The target was a PIG-L family deacetylase from the Terrabacteria group, possibly a single domain of the protein. Its site comprised a helical surface bordered by a strand and loops, and the binder was a 113-residue nanobody.

Target sequence: MSNRDDVVIEKWDSSKSGEGRVFAAVFAHSDDLAIFAGGTIMKLISEGYTGYFIKTTNDEMDSYDLSFAETIYRIAKETDDVVEYLKLNKLYSLDYKNHYLEHSQLTEIRHRLITLFRFLKVDTVITFDPWGHYEENPDHYITAHAVETASWTAGRQLDLPELKDMGLHPKFITRKYLVARGPQLVNRVVDISPVAAQKLECMKLHVTPMDNMYRTYLDLHPGAEITQDEFVESEFLQKADPVYGVDYVEKFHYIDETDSFSFMRNQQS

Starting nanobody sequence: EVQLVESGGGVVQPGGSLRLSCVASRIDISSNFMAWYRQTPGNQRDWLATIIGGDSINYADSVKGRFTVSRDNAKNTVYLQMNSLRPEDTALYYCRDVFYGYWGQGTLVTVSS

Folding the sequences together gives this model.
């Protein structure tokens, strides 16, 4: 990473370079998937990846004013629709309490993730950046930290070695798409222009959280004359900086351990 | 404290079938990894199958195609359906919680002609 100022523009590839590859999209909440990486997920699946969604929380607070039980129920059904729409193979929910992930034992979350990564034979993760800036949501940064350690230790022989008895063998996770909510550490953008409309369609399947965000927006902006559809598009599908030469992007802090792994993190290159 | 209670063992003829149950308390099997093992006298426990939440299951080669794991989340119970049983399947059968390492007491299966 000797020229971290360079931003790689990842464009759509008609080859099946993802055949035999497995990604896990690990996020805290149902809607995080589409918001931060929906286009990238569609791209990887089009390239032949098998994809999984691992959700760390139960979403119970991601409605405007429904009861906790009704929120969980509705979002679970909406998440099933999203998994089907994106052609993800399966959802695994860890069901920690929404907004309270920092209360959970980080080691427990890590161990559940290592077990899933080995079981699913994951080689690629898509998740929050543990180095990320401006994260107010504890569910996001605790998820990021758990995945950081789990993706490192999933390949190590002495981390949870007893899982071998169960046929769950160490496997390195070498490709990491770490979602950037700000400009810091962005070194890769994915061209999602071919699926921009499909990303928007996918986000509208998240009926409950979109209603929550829209009504919260109206509370913060009295007198706003924007429909929910306009709100969703303006917030989550913005035109890319013209410097990228493509209409829509998703931005990442990207790491490929097979090319750049170093104990010192390639300080000289 | 976590408790795992196996049941359903018994005596069966070769080629027969049995269904074992593992009822869990104080852990939620729907979000946990649950495994089945068996043990013969003087030997270590052999892994048979692991179920993750949902229908994701991994089987040992020795039982693949003959044994099926399933679960009932409402009853917090994991099942082991054993078909085409052979005398070498005679053992004490255990379920296990993978994350915390708890074991049940075991249920005896005897396959004899």
């Amino acid at each position: 990473m000797s020229n971290r100022d360079d931003v790689v523009i990842e464009k759509w590839d008609s080859s099946k370079s993802g055949e035999g590859r497995v990604f896990a999209a690990v996020f805290a909440h149902s809607d995080d998937l589409a918001i931060f990486a929906g286009g990238t997920i569609m791209k990887l699946i089009s390239e032949g990846y098998t994809g999984y969604f691992i959700k760390t929380t139960n979403d119970e607070m991601d409605s405007y004013d429904l009861s906790f039980a009704e929120t969980i129920y509705r979002i679970a059904k909406e998440t099933d629709d999203v998994v089907e729409y994106l052609k993800l193979n399966k959802l695994y929910s860890l069901d920690y309490k929404n907004h309270y992930l920092e209360h959970s034992q980080l080691t427990e979350i890590r161990h559940r993730l290592i077990t899933l990564f080995r079981f699913l034979k994951v080689d690629t993760v898509i998740t929050f950046d543990p180095w990320g800036h401006y994260e107010e949501n504890p569910d996001h940064y605790i998820t990021a930290h758990a995945v950081e350690t789990a993706s490192w230790t999933a390949g190590r022989q002495l981390d949870l070695p007893e899982l071998k008895d169960m046929g769950l063998h160490p496997k390195f996770i070498t490709r990491k798409y770490l979602v950037a909510r700000g400009p810091q550490l962005v070194n890769r953008v994915v061209d999602i222009s071919p699926v921009a409309a499909q990303k928007l369609e996918c986000m509208k399947l998240h009926v409950t959280p979109m209603d929550n965000m829209y009504r919260t927006y109206l509370d913060l902006h009295p007198g706003a004359e924007i429909t929910q559809d306009e709100f969703v598009e303006s917030e989550f599908l913005q035109k890319a900086d013209p410097v990228y030469g493509v209409d829509y992007v998703e931005k990442f802090h990207y790491i490929d351990e097979t090319d750049s792994f170093s104990f010192m993190r390639n300080q000289q290159s | 404290e976590v408790q795992l209670v196996e049941s359903g063992g018994g005596v069966v003829q070769p080629g027969g079938s049995l269904r074992l149950s593992c009822v869990a308390s104080r852990i939620d099997i729907s979000s946990n990894f649950m495994a089945w093992y068996r043990q013969t006298p003087g030997n270590q426990r052999d892994w048979l199958a692991t179920i993750i939440g949902g229908d994701s299951i991994n089987y040992a080669d020795s039982v693949k195609g003959r044994f099926t794991v399933s679960r009932d989340n409402a009853k917090n119970t994991v099942y082991l359906q054993m078909n085409s049983l052979r005398p070498e399947d005679t053992a004490l059968y255990y379920c296990r919680d993978v994350f915390y390492g708890y074991w049940g007491q075991g249920t005896l299966v005897t396959v004899s002609s």

Residues were numbered sequentially along each chain, without an antibody numbering scheme. The site included target residues K90 to Y96, a helix running through E108, H111, R112, T115, L116 and F119, and the stretch from L160 to L168. All structures and binding effects described here were computed, and none was measured. Each variant was built on and compared with the parent, the best design up to that point. The first parent was the starting nanobody, which had no reliable modelled pose.

V98F, in CDR3, was predicted to be deleterious. Neither the valine nor the phenylalanine design could be placed confidently on the target, so no contact explained the difference. The swap was discarded.

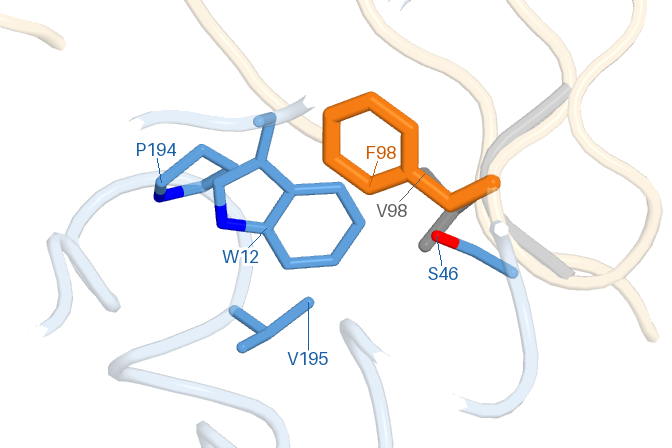
V98F near target W12, S46, P194 and V195, with the old binder laid onto the new pose, the old side chain in gray, the new one in orange and target residues in blue. Throughout, dashed lines are the polar contacts of just the one model drawn; the discussion ignores those that don't recur across predictions.

The CDR2 swap S56D was predicted to be beneficial. A defined pose now emerged, in which D56 formed a salt bridge with target K90, hydrogen-bonded to Y92 and lay against F119. A carboxylate can pair with both a lysine and a tyrosine hydroxyl, which probably helped fix the binder's orientation. This variant became the parent.

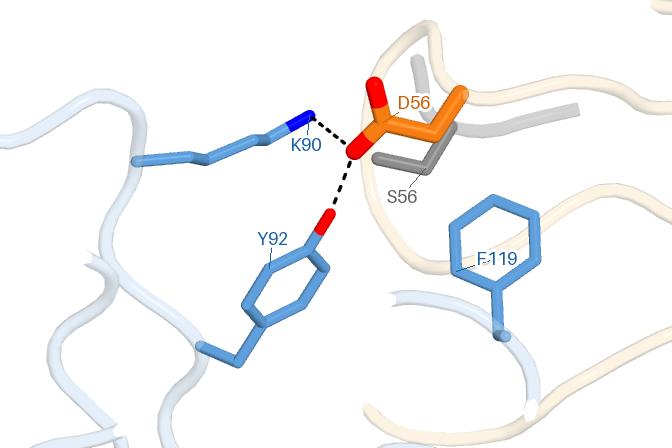
S56D with target K90, Y92 and F119.

For F33D, in CDR1, the predicted effect was strongly deleterious. The phenylalanine had rested on target T115 and L116, whereas the aspartate variant had no dependable pose. Burying a charge against this largely nonpolar patch was a likely cause, and the parent was retained.

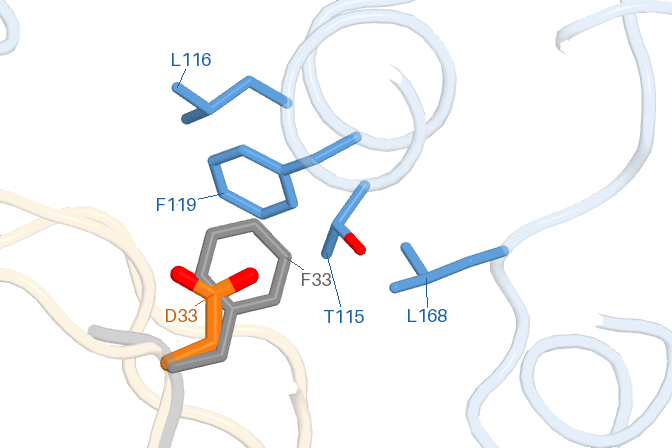
F33D overlaid on the parent's pose, with target T115, L116, F119 and L168.

Together, G54P, D56N and F99S were predicted to be strongly deleterious, and the pose became uncertain. In the parent, G54 had grazed target K90, D56 had engaged K90, Y92 and F119, and F99 in CDR3 had lain against R112 and T115. The swaps constrained the CDR2 backbone, removed the charge paired with K90 and eliminated an aromatic ring. Any of these could have contributed, and none was kept.

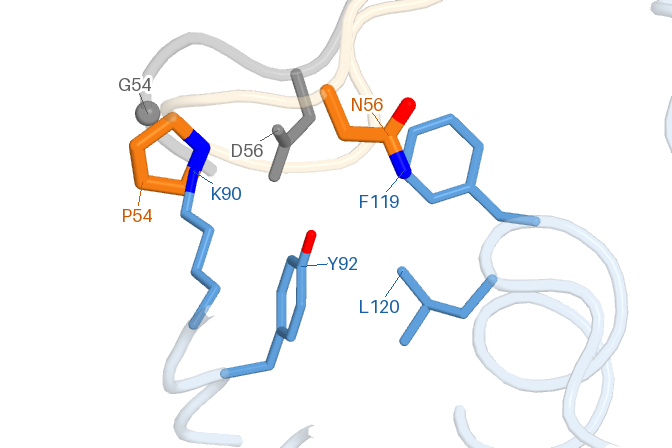
D56N and G54P overlaid on the parent's pose, with target K90, Y92, F119 and L120.

G53I, in CDR2, had a beneficial predicted effect and was carried forward. The glycine had made no consistent contact, but the isoleucine packed against target Y92, and the backbone of neighbouring G54 gained a hydrogen bond to K90. The branched side chain apparently filled unused space and settled the loop against the target's strand.

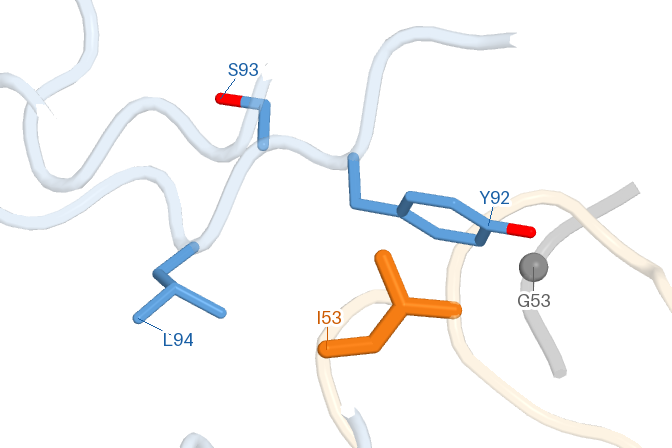
G53I with target Y92, S93 and L94.

F33L was predicted to be beneficial. The leucine kept the phenylalanine's contact with target T115 but not that with L116. Elsewhere, binder S31 gained a hydrogen bond to R112, T50 reached M166 and I52 met T115. A smaller side chain that was still hydrophobic may have let the surrounding residues sit closer. L33 passed into the parent.

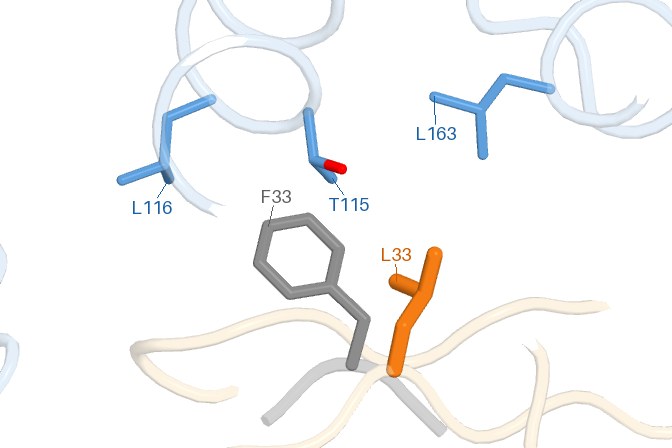
F33L with target T115, L116 and L163.

The pair D56E and F99E was predicted to be deleterious. E56 reproduced the aspartate's contacts with target K90, Y92 and F119. E99 formed a salt bridge with R112, but gave up the phenylalanine's packing on H111 and lay near the like-charged E108. Hydrogen bonding to R112 also passed from binder S31 to N32. The contacts pointed to position 99 as the likelier liability, although neither swap was tested alone. Both were dropped.

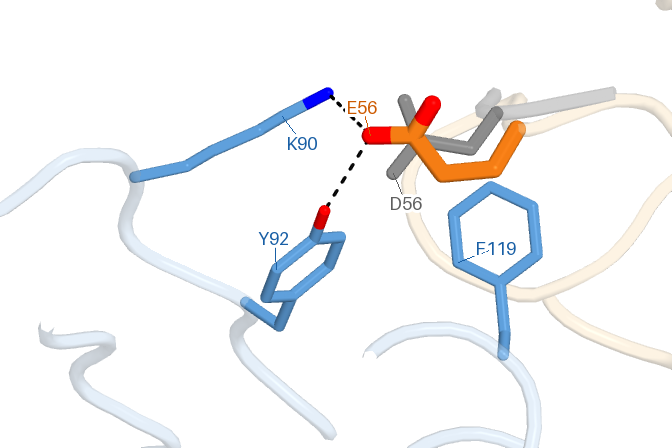
D56E with target K90, Y92 and F119.

Combining L33K with V98Y gave a strongly deleterious prediction. L33 had contacted target T115 and V98 had contacted M166, but the variant could not be positioned with confidence. A charge at 33 would echo the earlier aspartate result, although the bulkier ring at 98 might also have interfered. The parent was unchanged.

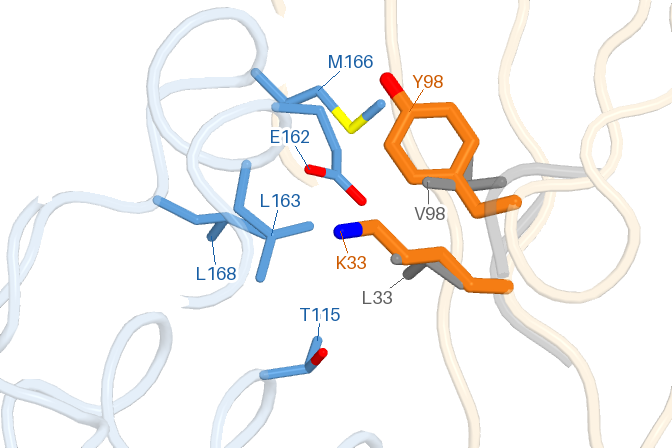
V98Y and L33K overlaid on the parent's pose, with target T115, E162, L163, M166 and L168.

I53R was predicted to be strongly deleterious and was rejected. The isoleucine by then lay against target L94 and R112, and with arginine no reliable pose remained. A long, positive side chain presumably fitted poorly between a leucine and another arginine.

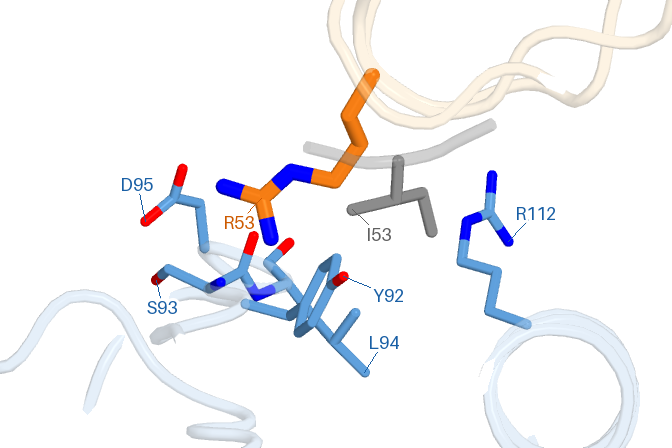
I53R overlaid on the parent's pose, with target Y92, S93, L94, D95 and R112.

S31L with F99Y was predicted to be beneficial. L31 lost the serine's side-chain hydrogen bond to target R112, but kept the backbone one and added packing on L94, while binder N32 gained a hydrogen bond to R112. Y99 preserved the ring's contacts with H111 and R112 and added hydrogen bonds to T115 and the H111 backbone. Either swap could have supplied the gain, and both entered the parent.

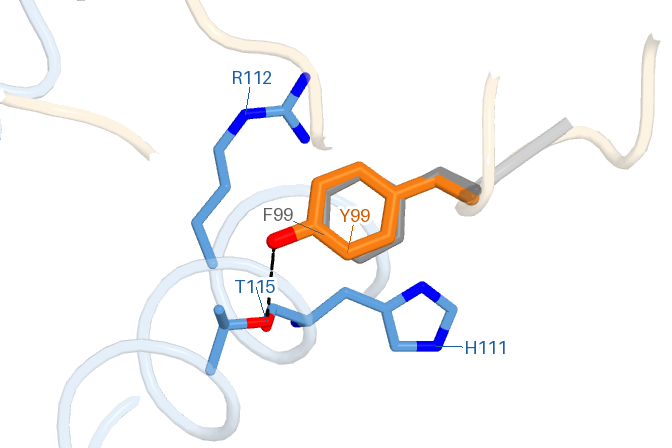
F99Y with target H111, R112 and T115.

For L31D, the prediction was strongly deleterious. The aspartate formed a salt bridge with target R112, but the L94 packing and the backbone hydrogen bond disappeared and the pose shifted. Binder N32 and I53 lost their contacts with R112, and Y100 lost its hydrogen bond to E108. The new ion pair seemed to come at the expense of the surrounding interface, so L31 was retained.

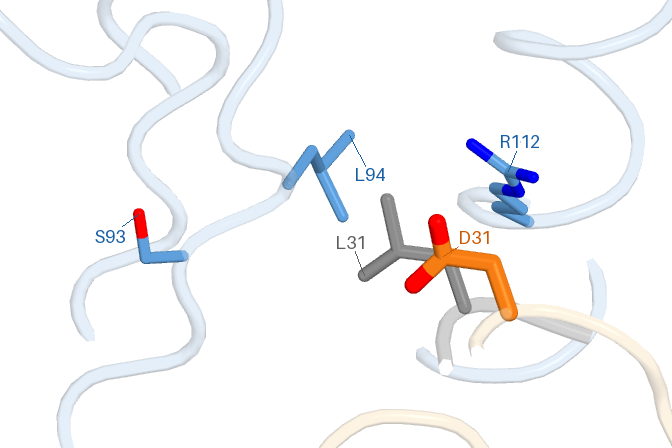
L31D with target S93, L94 and R112.

L33H and I53L together were predicted to be strongly deleterious. H33 contacted target L116 as well as T115, but L53 only brushed Y92, S93, L94 and L116, where the isoleucine had packed on L94 and R112. The binder moved, losing the packing of T50 on M166, I52 on T115 and D56 on Y92. Added polarity at 33 or altered branching at 53 could have been responsible. Neither swap was adopted.

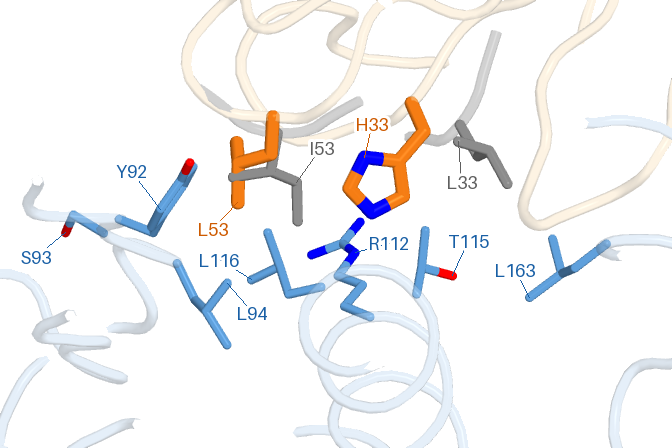
I53L and L33H with target Y92, S93, L94, R112, T115, L116 and L163.

Y100K, in CDR3, was predicted to be neutral. The tyrosine had hydrogen-bonded to target E108, whereas the lysine made only glancing contact with it. That hydrogen bond therefore appeared dispensable, and the parent stayed as it was.

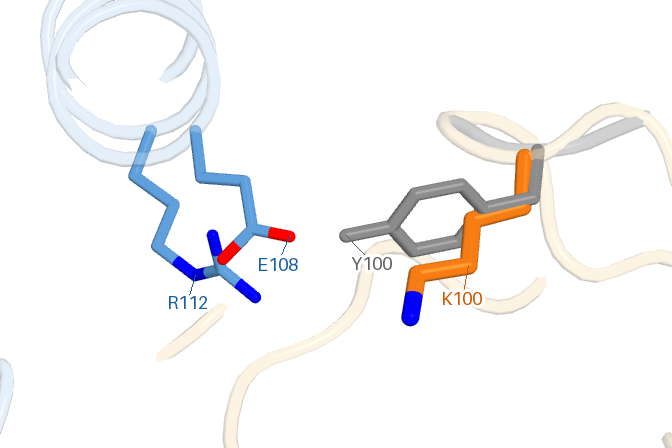
Y100K with target E108 and R112.

The combination of T50Y, I57T and Y100K was predicted to be beneficial. T50 had contacted only target M166, but Y50 spanned F119, M166 and L168. T57 lightly touched F119, where I57 had made no lasting contact, and K100 this time formed a salt bridge with E108 in place of the tyrosine's hydrogen bond. Binder L31 gained packing on R112, Y37 on M166 and V98 on E162, while W47 left D165 and N58 lost its hydrogen bond to the M166 backbone. Wider coverage of the hydrophobic patch by Y50 was a plausible explanation, though its effect was not isolated. All three swaps were carried forward.

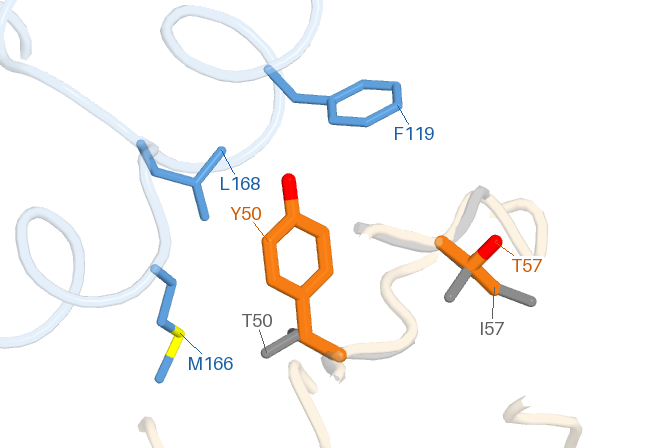
T50Y and I57T with target F119, M166 and L168.

A neutral effect was predicted for N32Q, Y50W and T57V together. Q32 maintained the hydrogen bond to target R112. W50 covered F119, M166 and L168 as the tyrosine had and added a hydrogen bond to the M166 backbone, while V57 lost the faint F119 contact. Either aromatic ring seemed able to serve this patch, and the parent was kept.

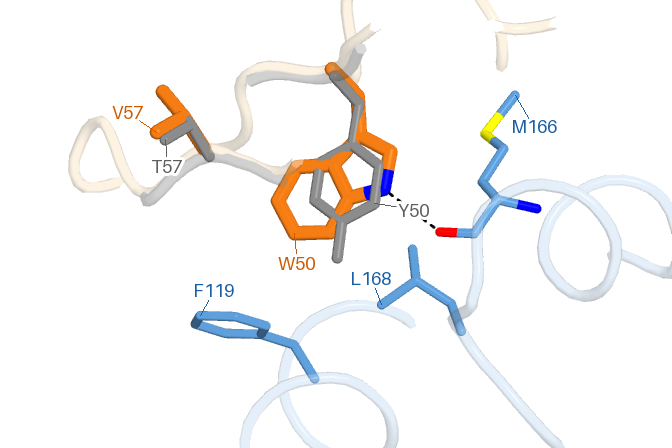
Y50W and T57V with target F119, M166 and L168.

S30N with L31R was predicted to be beneficial. N30 made a backbone hydrogen bond to target R112, where S30 had no stable contact. R31 gave up the leucine's L94 packing and backbone hydrogen bond to R112, instead lying along Y96, E108 and R112 and forming a salt bridge with E108. Binder Y99 gained contact with L160, while N32 lost its hydrogen bond to R112 and K100 its salt bridge with E108. The arginine's reach may have offset its proximity to the like-charged R112, but the two swaps were not separated. Both were kept.

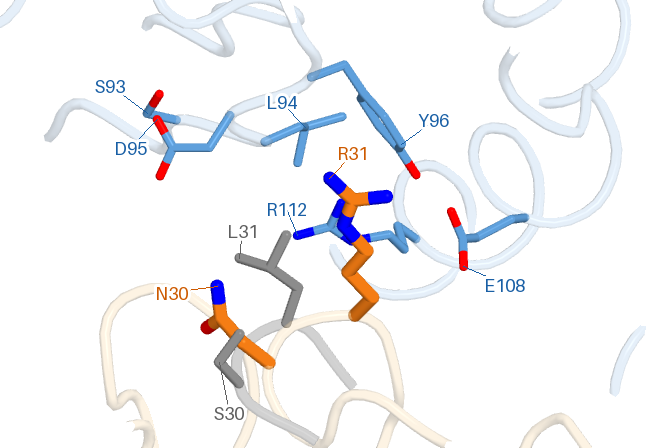
L31R and S30N with target S93, L94, D95, Y96, E108 and R112.

This variant was the best overall, with a confidently modelled interface and far better predicted binding than the start. It carried S30N, S31R, F33L, T50Y, G53I, S56D, I57T, F99Y and Y100K.

Final nanobody sequence: EVQLVESGGGVVQPGGSLRLSCVASRIDINRNLMAWYRQTPGNQRDWLAYIIIGDDTNYADSVKGRFTVSRDNAKNTVYLQMNSLRPEDTALYYCRDVYKGYWGQGTLVTVSS

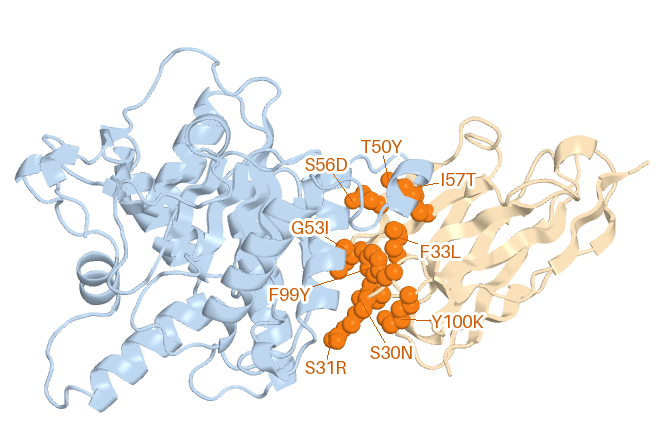
The final complex, with the target in pale blue, the binder in pale orange and side chains that differ from the start as orange spheres.

Overall, the predictions favored a hydrophobic core with polar anchors at its edges. The clearest single-swap gains came from an acid at binder position 56, facing target K90 and Y92, isoleucine at 53, finally against L94 and L116, and leucine at 33, finally against L163. The best design also placed an aromatic ring at 50 over F119, M166 and L168, supported by binder I52 on F119 and by Y37, W47 and V98 on M166. Along the helix, it used tyrosine at 99 to combine packing with hydrogen bonds to H111 and T115, the backbone at 30 to engage R112, and a long basic side chain at 31 to reach E108.

The predictions disfavored charge at 33, arginine at 53 and aspartate at 31, and variants that lost the ring at 99 or enlarged V98 also fared worse. Both variants that gained a salt bridge to target R112 were predicted to be deleterious, so the models favored meeting that residue with packing and hydrogen bonds.